Client: The site on my target, the Clp protease adaptor ClpS, features a helical tryptophan that meets both the framework and CDR2 of my nanobody.

The target is: MSTLEQVQEEVLVEEAVGINNEIVLYNDDVNTFDHVIETLVRVCDHTWEQAEQCAILVHYKGKCTVKTGELPKLKPQCSALLEAGLSAEII

The starting nanobody is: DVQLVESGGGLVQAGGSLRLSCAASGFTDSTTGWLWGRQAPGKGREWVSGILGEAGFTAYASSVKGRFTISRDNAKNTLYLQMNNLKPEDTALYYCAKRAEVRRIEFYWGQGTQVTVSS

Structure prediction before any mutation:
């Protein structure tokens, strides 16, 4: 096995391991704090305390990363947030 | 004149049950979220359970899941916590809280009711 093949293999592994997407929740003036917190606990597997802290950050800072992971896992979660009426996207 | 008053605490043997109540007055919106918290001697405050929103979504701390049940009666503006299979580790001051308004961060807090579980 050549040195070039080993380097290419390591790059592919690093790319796969290094793919970390995020779901970002953005502030809006429509949804209640309770609705945001409930949705984050239900959809993103937050503890209540995590969800409350995210809602506070969204309120004061305009956005909060609510989940990280691989794209196939994040897609249905982000869709569920959007269906609940929240402003979310994967980045 | 917002007020939260807990009741139902007491001394109980391990394995026993208690039901806590929290009566709210002075709130304009009966459907804002509620929670129970507790504070054991020498420890920080711990979230125990919450009930959120118009649909009444419930969540529990892992230490009490399956043993405690949160519920509410919106018509009476009252929150409940049914505590079963109590353990000495559940000994704490239990207090309720209710969100002030749907778009406010703040909770109002009760003064608490003592639960003591003897072995």
């Amino acid at each position: 096995m050549s040195t070039l093949e080993q380097v290419q293999e390591e790059v592919l592994v690093e790319e796969a391991v290094g793919i970390n997407n995020e779901i970002v929740l953005y502030n809006d003036d429509v949804n209640t704090f309770d609705h945001v917190i409930e949705t984050l606990v239900r959809v993103c597997d937050h503890t209540w305390e995590q969800a409350e802290q995210c809602a506070i950050l969204v309120h004061y800072k305009g956005k909060c990363t609510v989940k990280t992971g691989e794209l196939p896992k994040l897609k249905p979660q982000c869709s569920a947030l959007l269906e609940a009426g929240l402003s979310a996207e994967i980045i | 004149d917002v007020q939260l008053v807990e009741s139902g605490g007491g001394l109980v043997q391990a394995g026993g049950s208690l039901r806590l109540s929290c009566a709210a007055s002075g709130f304009t919106d009966s459907t804002t979220g509620w929670l129970w918290g507790r504070q054991a001697p020498g420890k920080g405050r711990e979230w125990v359970s919450g009930i959120l929103g118009e649909a009444g979504f419930t969540a529990y701390a892992s230490s009490v899941k399956g043993r405690f049940t949160i519920s509410r009666d919106n018509a009476k503006n009252t929150l409940y916590l049914q505590m079963n299979n109590l353990k000495p580790e559940d000994t704490a001051l239990y207090y309720c809280a209710k969100r002030a308004e749907v778009r406010r961060i703040e909770f109002y807090w009760g003064q608490g009711t003592q639960v003591t579980v003897s072995s």

Consultant: That is Trp48, which lies against binder Trp47 and Leu52. Nearby, the target offers Phe33 and the acidic Asp34 and Glu38. Every structure and binding verdict here is computed, not measured. Numbering runs sequentially along each chain, without an antibody scheme.

Client: Call the best design so far the baseline. Where does the binder substitution Arg99Tyr fall: stronger, weaker or no change?

Consultant: Weaker, by prediction. Arg99 in CDR3 rests on target Phe33 and forms a salt bridge with Asp34. With tyrosine, no reliable binding pose emerges, plausibly because a neutral ring cannot replace that charge pairing.

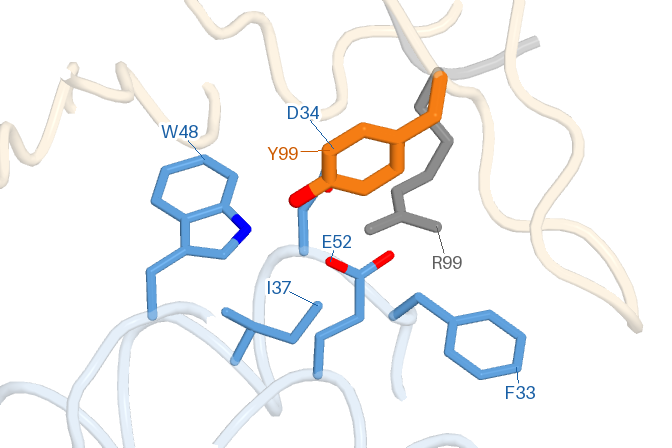
Arg99Tyr overlaid on the earlier pose, with the old side chain gray, the new one orange, and target residues including Phe33 and Asp34 blue. Here and below, any dashes link polar atoms that lie close in one sampled model; the description keeps to bonds found in a majority of the models.

Client: Evaluate Arg103Leu: better, worse or equivalent?

Consultant: Equivalent, as modelled. This CDR3 arginine hydrogen-bonds to the backbone of target Asp29 and Val30, whereas leucine leans on target Thr32. One modest contact may offset the other. The baseline keeps arginine.

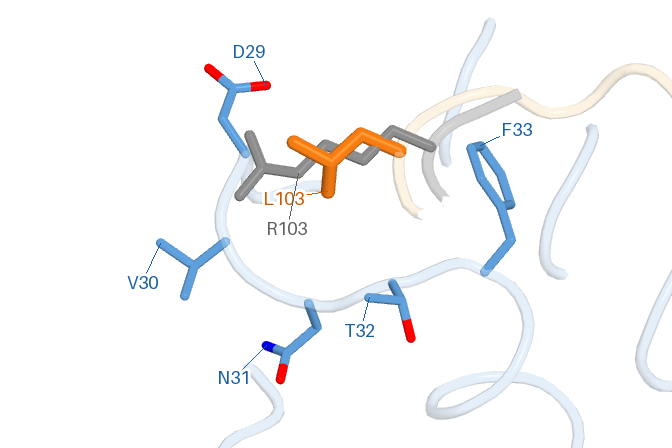
Arg103Leu beside target Asp29, Val30 and Thr32.

Client: Is Phe57Ser worth synthesizing for tighter binding?

Consultant: No, it is predicted to bind worse. Phe57 in CDR2 lies across target Glu38, Val41 and Arg42. Serine is probably too small to cover that stretch, and the variant cannot be placed with confidence.

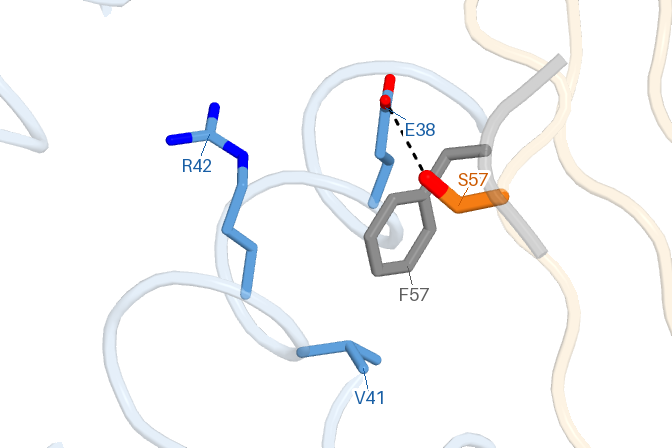
Phe57Ser with target Glu38, Val41 and Arg42.

Client: Does Gly50Lys hold the target more tightly?

Consultant: Seemingly not; its predicted grip loosens. Gly50 in CDR2 only grazes target Trp48, and the lysine variant has no dependable pose. A long, charged side chain may find no room beside that ring.

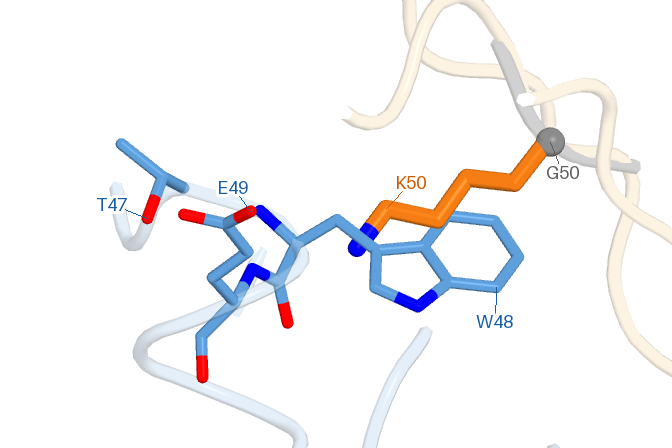
Gly50Lys overlaid on the earlier pose, near target Trp48 and Glu49.

Client: Is the nanobody worse than the baseline after Phe107His, or not?

Consultant: It is predicted to bind far better, and becomes the baseline. Both side chains at this CDR3 position merely brush target Glu52. A smaller, polar ring might suit the acidic surroundings, but the contacts do not explain so large a gain.

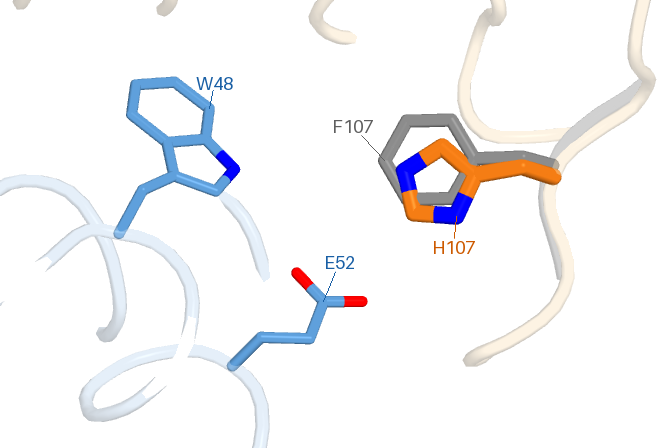
Phe107His near target Trp48 and Glu52.

Client: On that baseline, sort Arg99Leu: stronger, weaker or no change?

Consultant: Much weaker, in the predictions. Arg99 now bridges to both Asp34 and Glu52 on the target while still touching Phe33. Leucine offers hydrocarbon but nothing for either acid, which may be why no convincing complex forms.

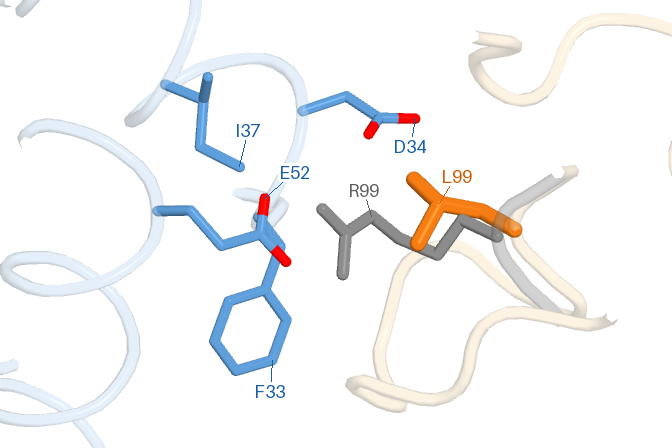
Arg99Leu overlaid on the earlier pose, among target Phe33, Asp34 and Glu52.

Client: Is Phe57Tyr better, worse or equivalent?

Consultant: Far worse, as computed. Phenylalanine's packing against target Glu38, Val41 and Arg42 gives way to an uncertain pose. Tyrosine adds only a hydroxyl, so together with serine it suggests that this patch is particular about shape and polarity.

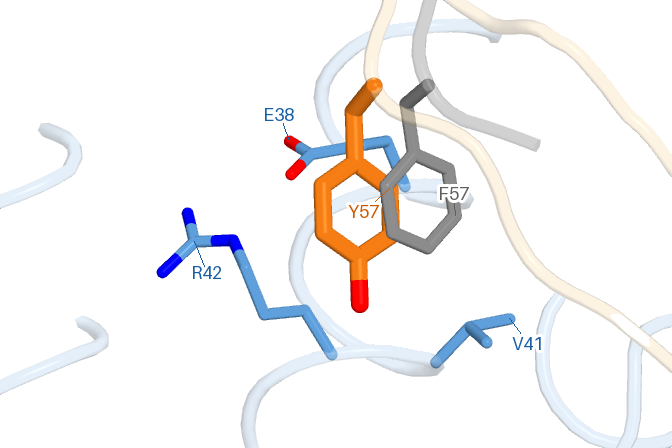
Phe57Tyr against target Glu38, Val41 and Arg42.

Client: Would Arg99Asn with Arg103Tyr be worth making?

Consultant: No, expect much weaker binding. The baseline's Arg99 pairs with target Asp34 and Glu52, and its Arg103 bonds to the backbone of target Asp29. Without both arginines, there is no trustworthy pose. Earlier trials make position 99 the suspect, though this one cannot separate the two.

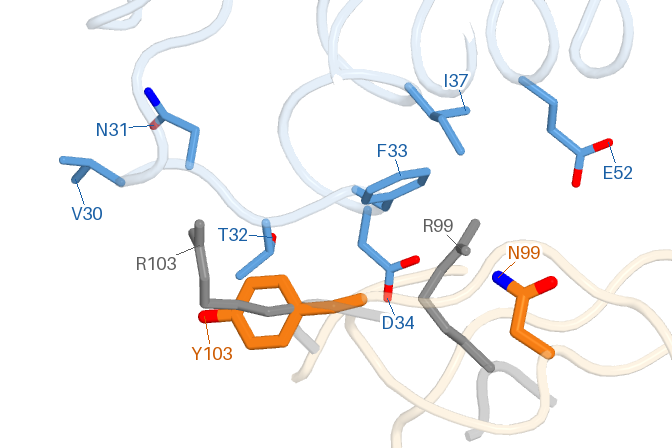
Arg99Asn and Arg103Tyr with target Val30, Phe33, Asp34 and Glu52.

Client: Does Val102Pro with Arg104Ser tighten the hold?

Consultant: Seemingly yes; predicted binding improves, and both join the baseline. Like valine, Pro102 in CDR3 sits against target Thr32 and makes a backbone-to-backbone hydrogen bond with Phe33. Binder position 104 skims Phe33 either way, while binder Ile105 loses touch with target Ile56. Proline may stiffen the loop while its carbonyl still accepts a hydrogen bond, but neither substitution can be credited alone.

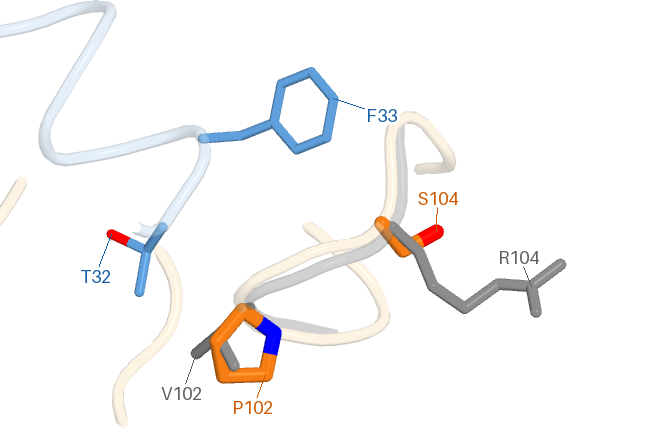
Val102Pro and Arg104Ser beside target Thr32 and Phe33.

Client: How do the binder substitutions Thr32Asn and Leu52Lys together compare with the baseline?

Consultant: They are predicted to bind far worse. The binder's Thr32, in CDR1, hardly reaches target Asp34, but its Leu52 nestles among target Asp34, Ile37, Glu38 and Trp48. The variant finds no settled pose. Burying lysine there could be costly despite the nearby acids, although the asparagine may contribute.

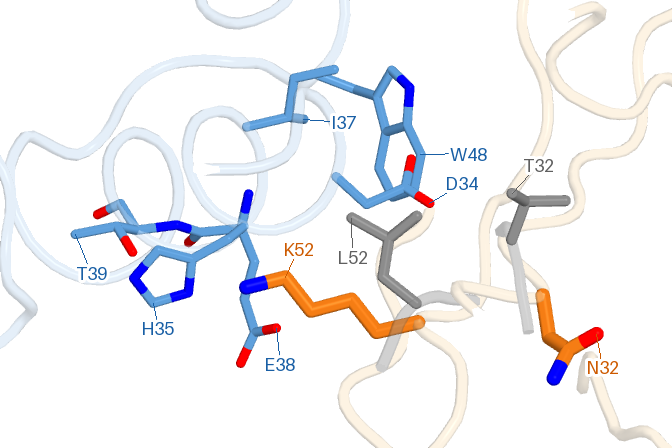
Thr32Asn and Leu52Lys overlaid on the earlier pose, near target Asp34, Ile37, Glu38 and Trp48.

Client: Which bin takes Arg99Trp: stronger, weaker or no change?

Consultant: Much weaker, as modelled. Tryptophan could in principle pack against target Phe33 as arginine does, but cannot form the salt bridges to Asp34 and Glu52, and its placement is unreliable. Every replacement tried here is neutral, pointing to charge as the missing ingredient.

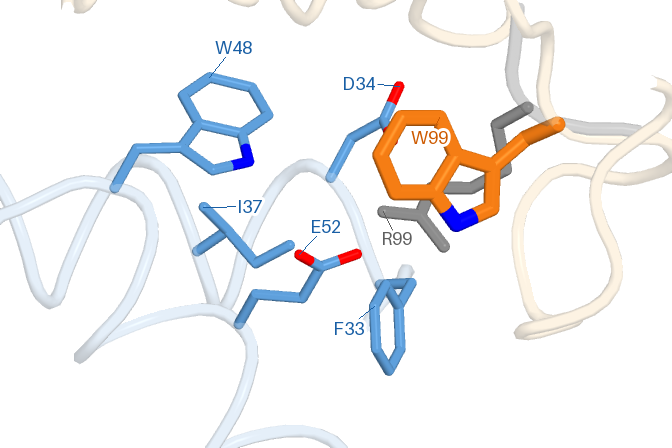
Arg99Trp among target Phe33, Asp34, Trp48 and Glu52.

Client: Evaluate Gly33Tyr: better, worse or equivalent?

Consultant: Far worse, by prediction. Gly33 in CDR1 hydrogen-bonds through its backbone to target Asp34. Tyrosine leaves no credible pose, perhaps because its bulk prevents that close approach.

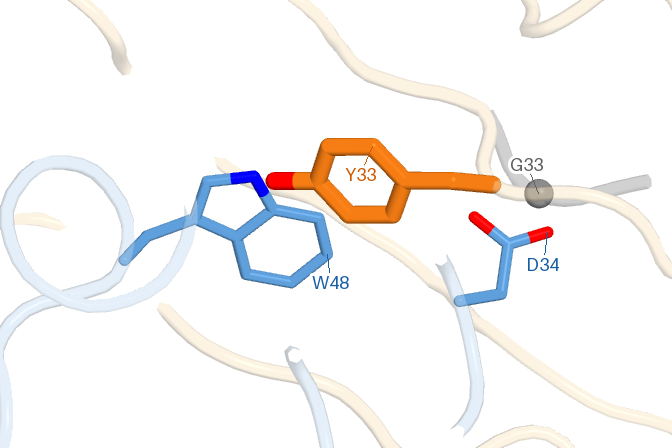
Gly33Tyr overlaid on the earlier pose, by target Asp34 and Trp48.

Client: Does Ile105Pro merit synthesis if I want tighter binding?

Consultant: Likely yes; it is predicted to bind better and is carried forward. Proline meets the same target residues as isoleucine: Phe33, His59 and Tyr60. The contacts alone do not explain the gain, but a more rigid CDR3 could cost less to hold against those rings.

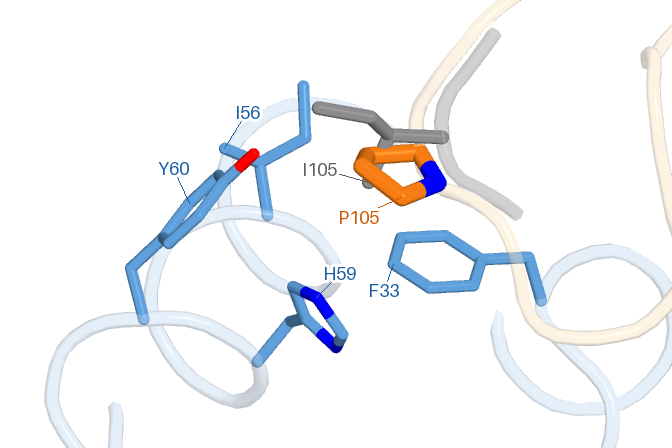
Ile105Pro with target Phe33, Ile56, His59 and Tyr60.

Client: Does Leu52Asn hold on more tightly?

Consultant: Seemingly not; its modelled grip loosens sharply. Leucine's packing with target Asp34, Ile37, Glu38 and Trp48 is traded for a hydrogen bond to Glu38. Binder Phe57 picks up target Trp48, but apparently neither new contact makes up for the lost nonpolar filling.

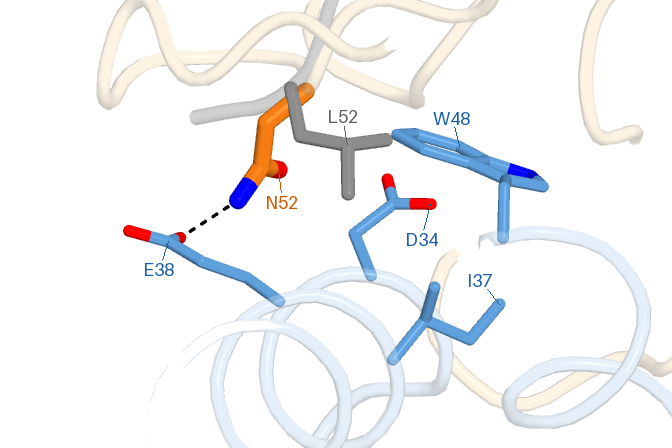
Leu52Asn among target Asp34, Ile37, Glu38 and Trp48.

Client: Is Leu52Met any worse or better than the baseline?

Consultant: Its computed binding is about the same, so leucine stays. Methionine keeps all of leucine's partners, and binder Phe57 again reaches target Trp48. Set beside asparagine, this suggests that the position needs a hydrophobic side chain of roughly this size.

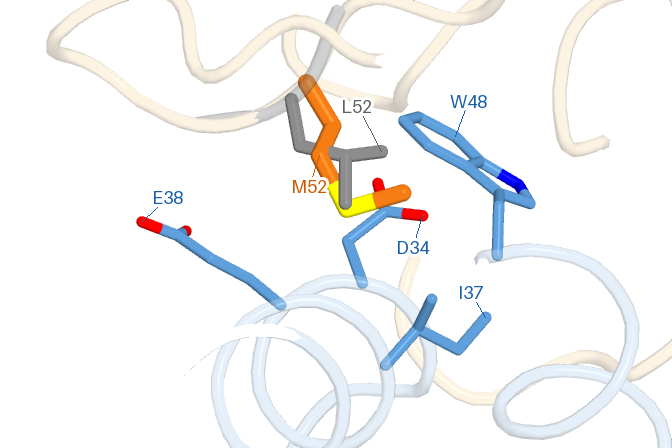
Leu52Met among target Asp34, Ile37, Glu38 and Trp48.

Client: Sort Trp34Met with Ala55Arg: stronger, weaker or no change?

Consultant: No real change is predicted, and neither is kept. Binder position 34 in CDR1 makes only glancing contact with target Trp48 before and after, while position 55 in CDR2 has no consistent partner. Both seem peripheral to the interface.

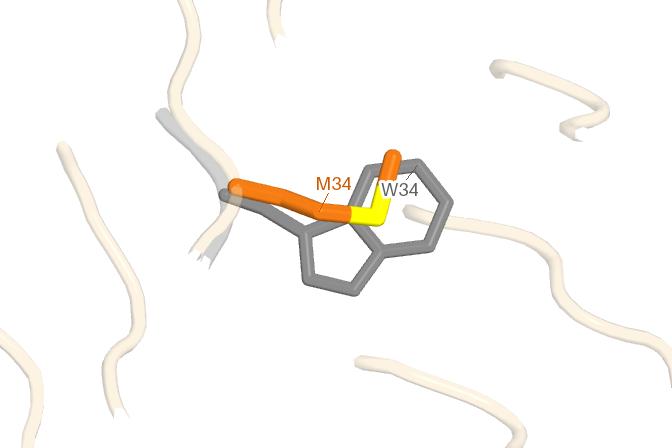
Trp34Met, with no target residue close enough to draw.

Client: Is Ile51Phe with Phe57Ile worth synthesizing?

Consultant: No, it is expected to bind far worse. In CDR2, position 51 scarcely meets target Trp48 either way, while Ile57 keeps target Glu38 but loses Val41. Binder Arg103 gains a salt bridge to target Asp29 and lets go of Asn31. Poorer coverage of the helix would fit the other Phe57 trials, though Ile51Phe may share the blame.

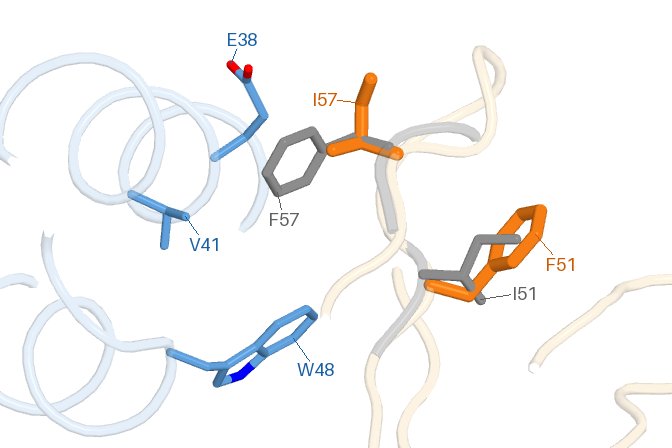
Ile51Phe and Phe57Ile near target Glu38, Val41 and Trp48.

Client: Which design ranks highest overall?

Consultant: The one carrying Val102Pro, Arg104Ser, Ile105Pro and Phe107His, all in CDR3. It has a confidently modelled interface and is predicted to bind far better than the start.

Its sequence is: DVQLVESGGGLVQAGGSLRLSCAASGFTDSTTGWLWGRQAPGKGREWVSGILGEAGFTAYASSVKGRFTISRDNAKNTLYLQMNNLKPEDTALYYCAKRAEPRSPEHYWGQGTQVTVSS

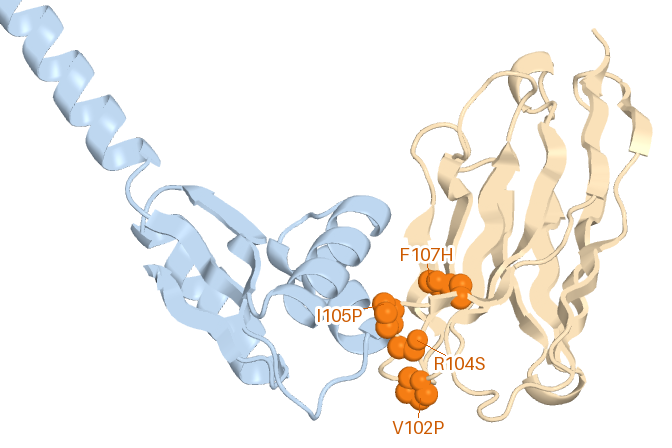
The final complex, with the target pale blue, the binder pale orange, and side chains that differ from the start as orange spheres.

Client: So what does this target want from a binder?

Consultant: The predictions favor arginine at binder position 99, lying on target Phe33 and pairing with Asp34 and Glu52. They favor leucine or methionine at 52 against target Ile37 and Trp48, phenylalanine at 57 over target Glu38 and Val41, and glycine at 33 and 50. Binder Trp47 and Ala59 also flank target Trp48, though neither is varied.

Further along CDR3, they favor proline at 105 against the target's aromatic patch, Pro102 together with Ser104, and histidine at 107 despite its faint contact. Position 103 tolerates leucine.

They argue against removing the charge at 99, putting a polar residue at 52, enlarging either glycine to lysine or tyrosine size, and replacing Phe57, even with tyrosine.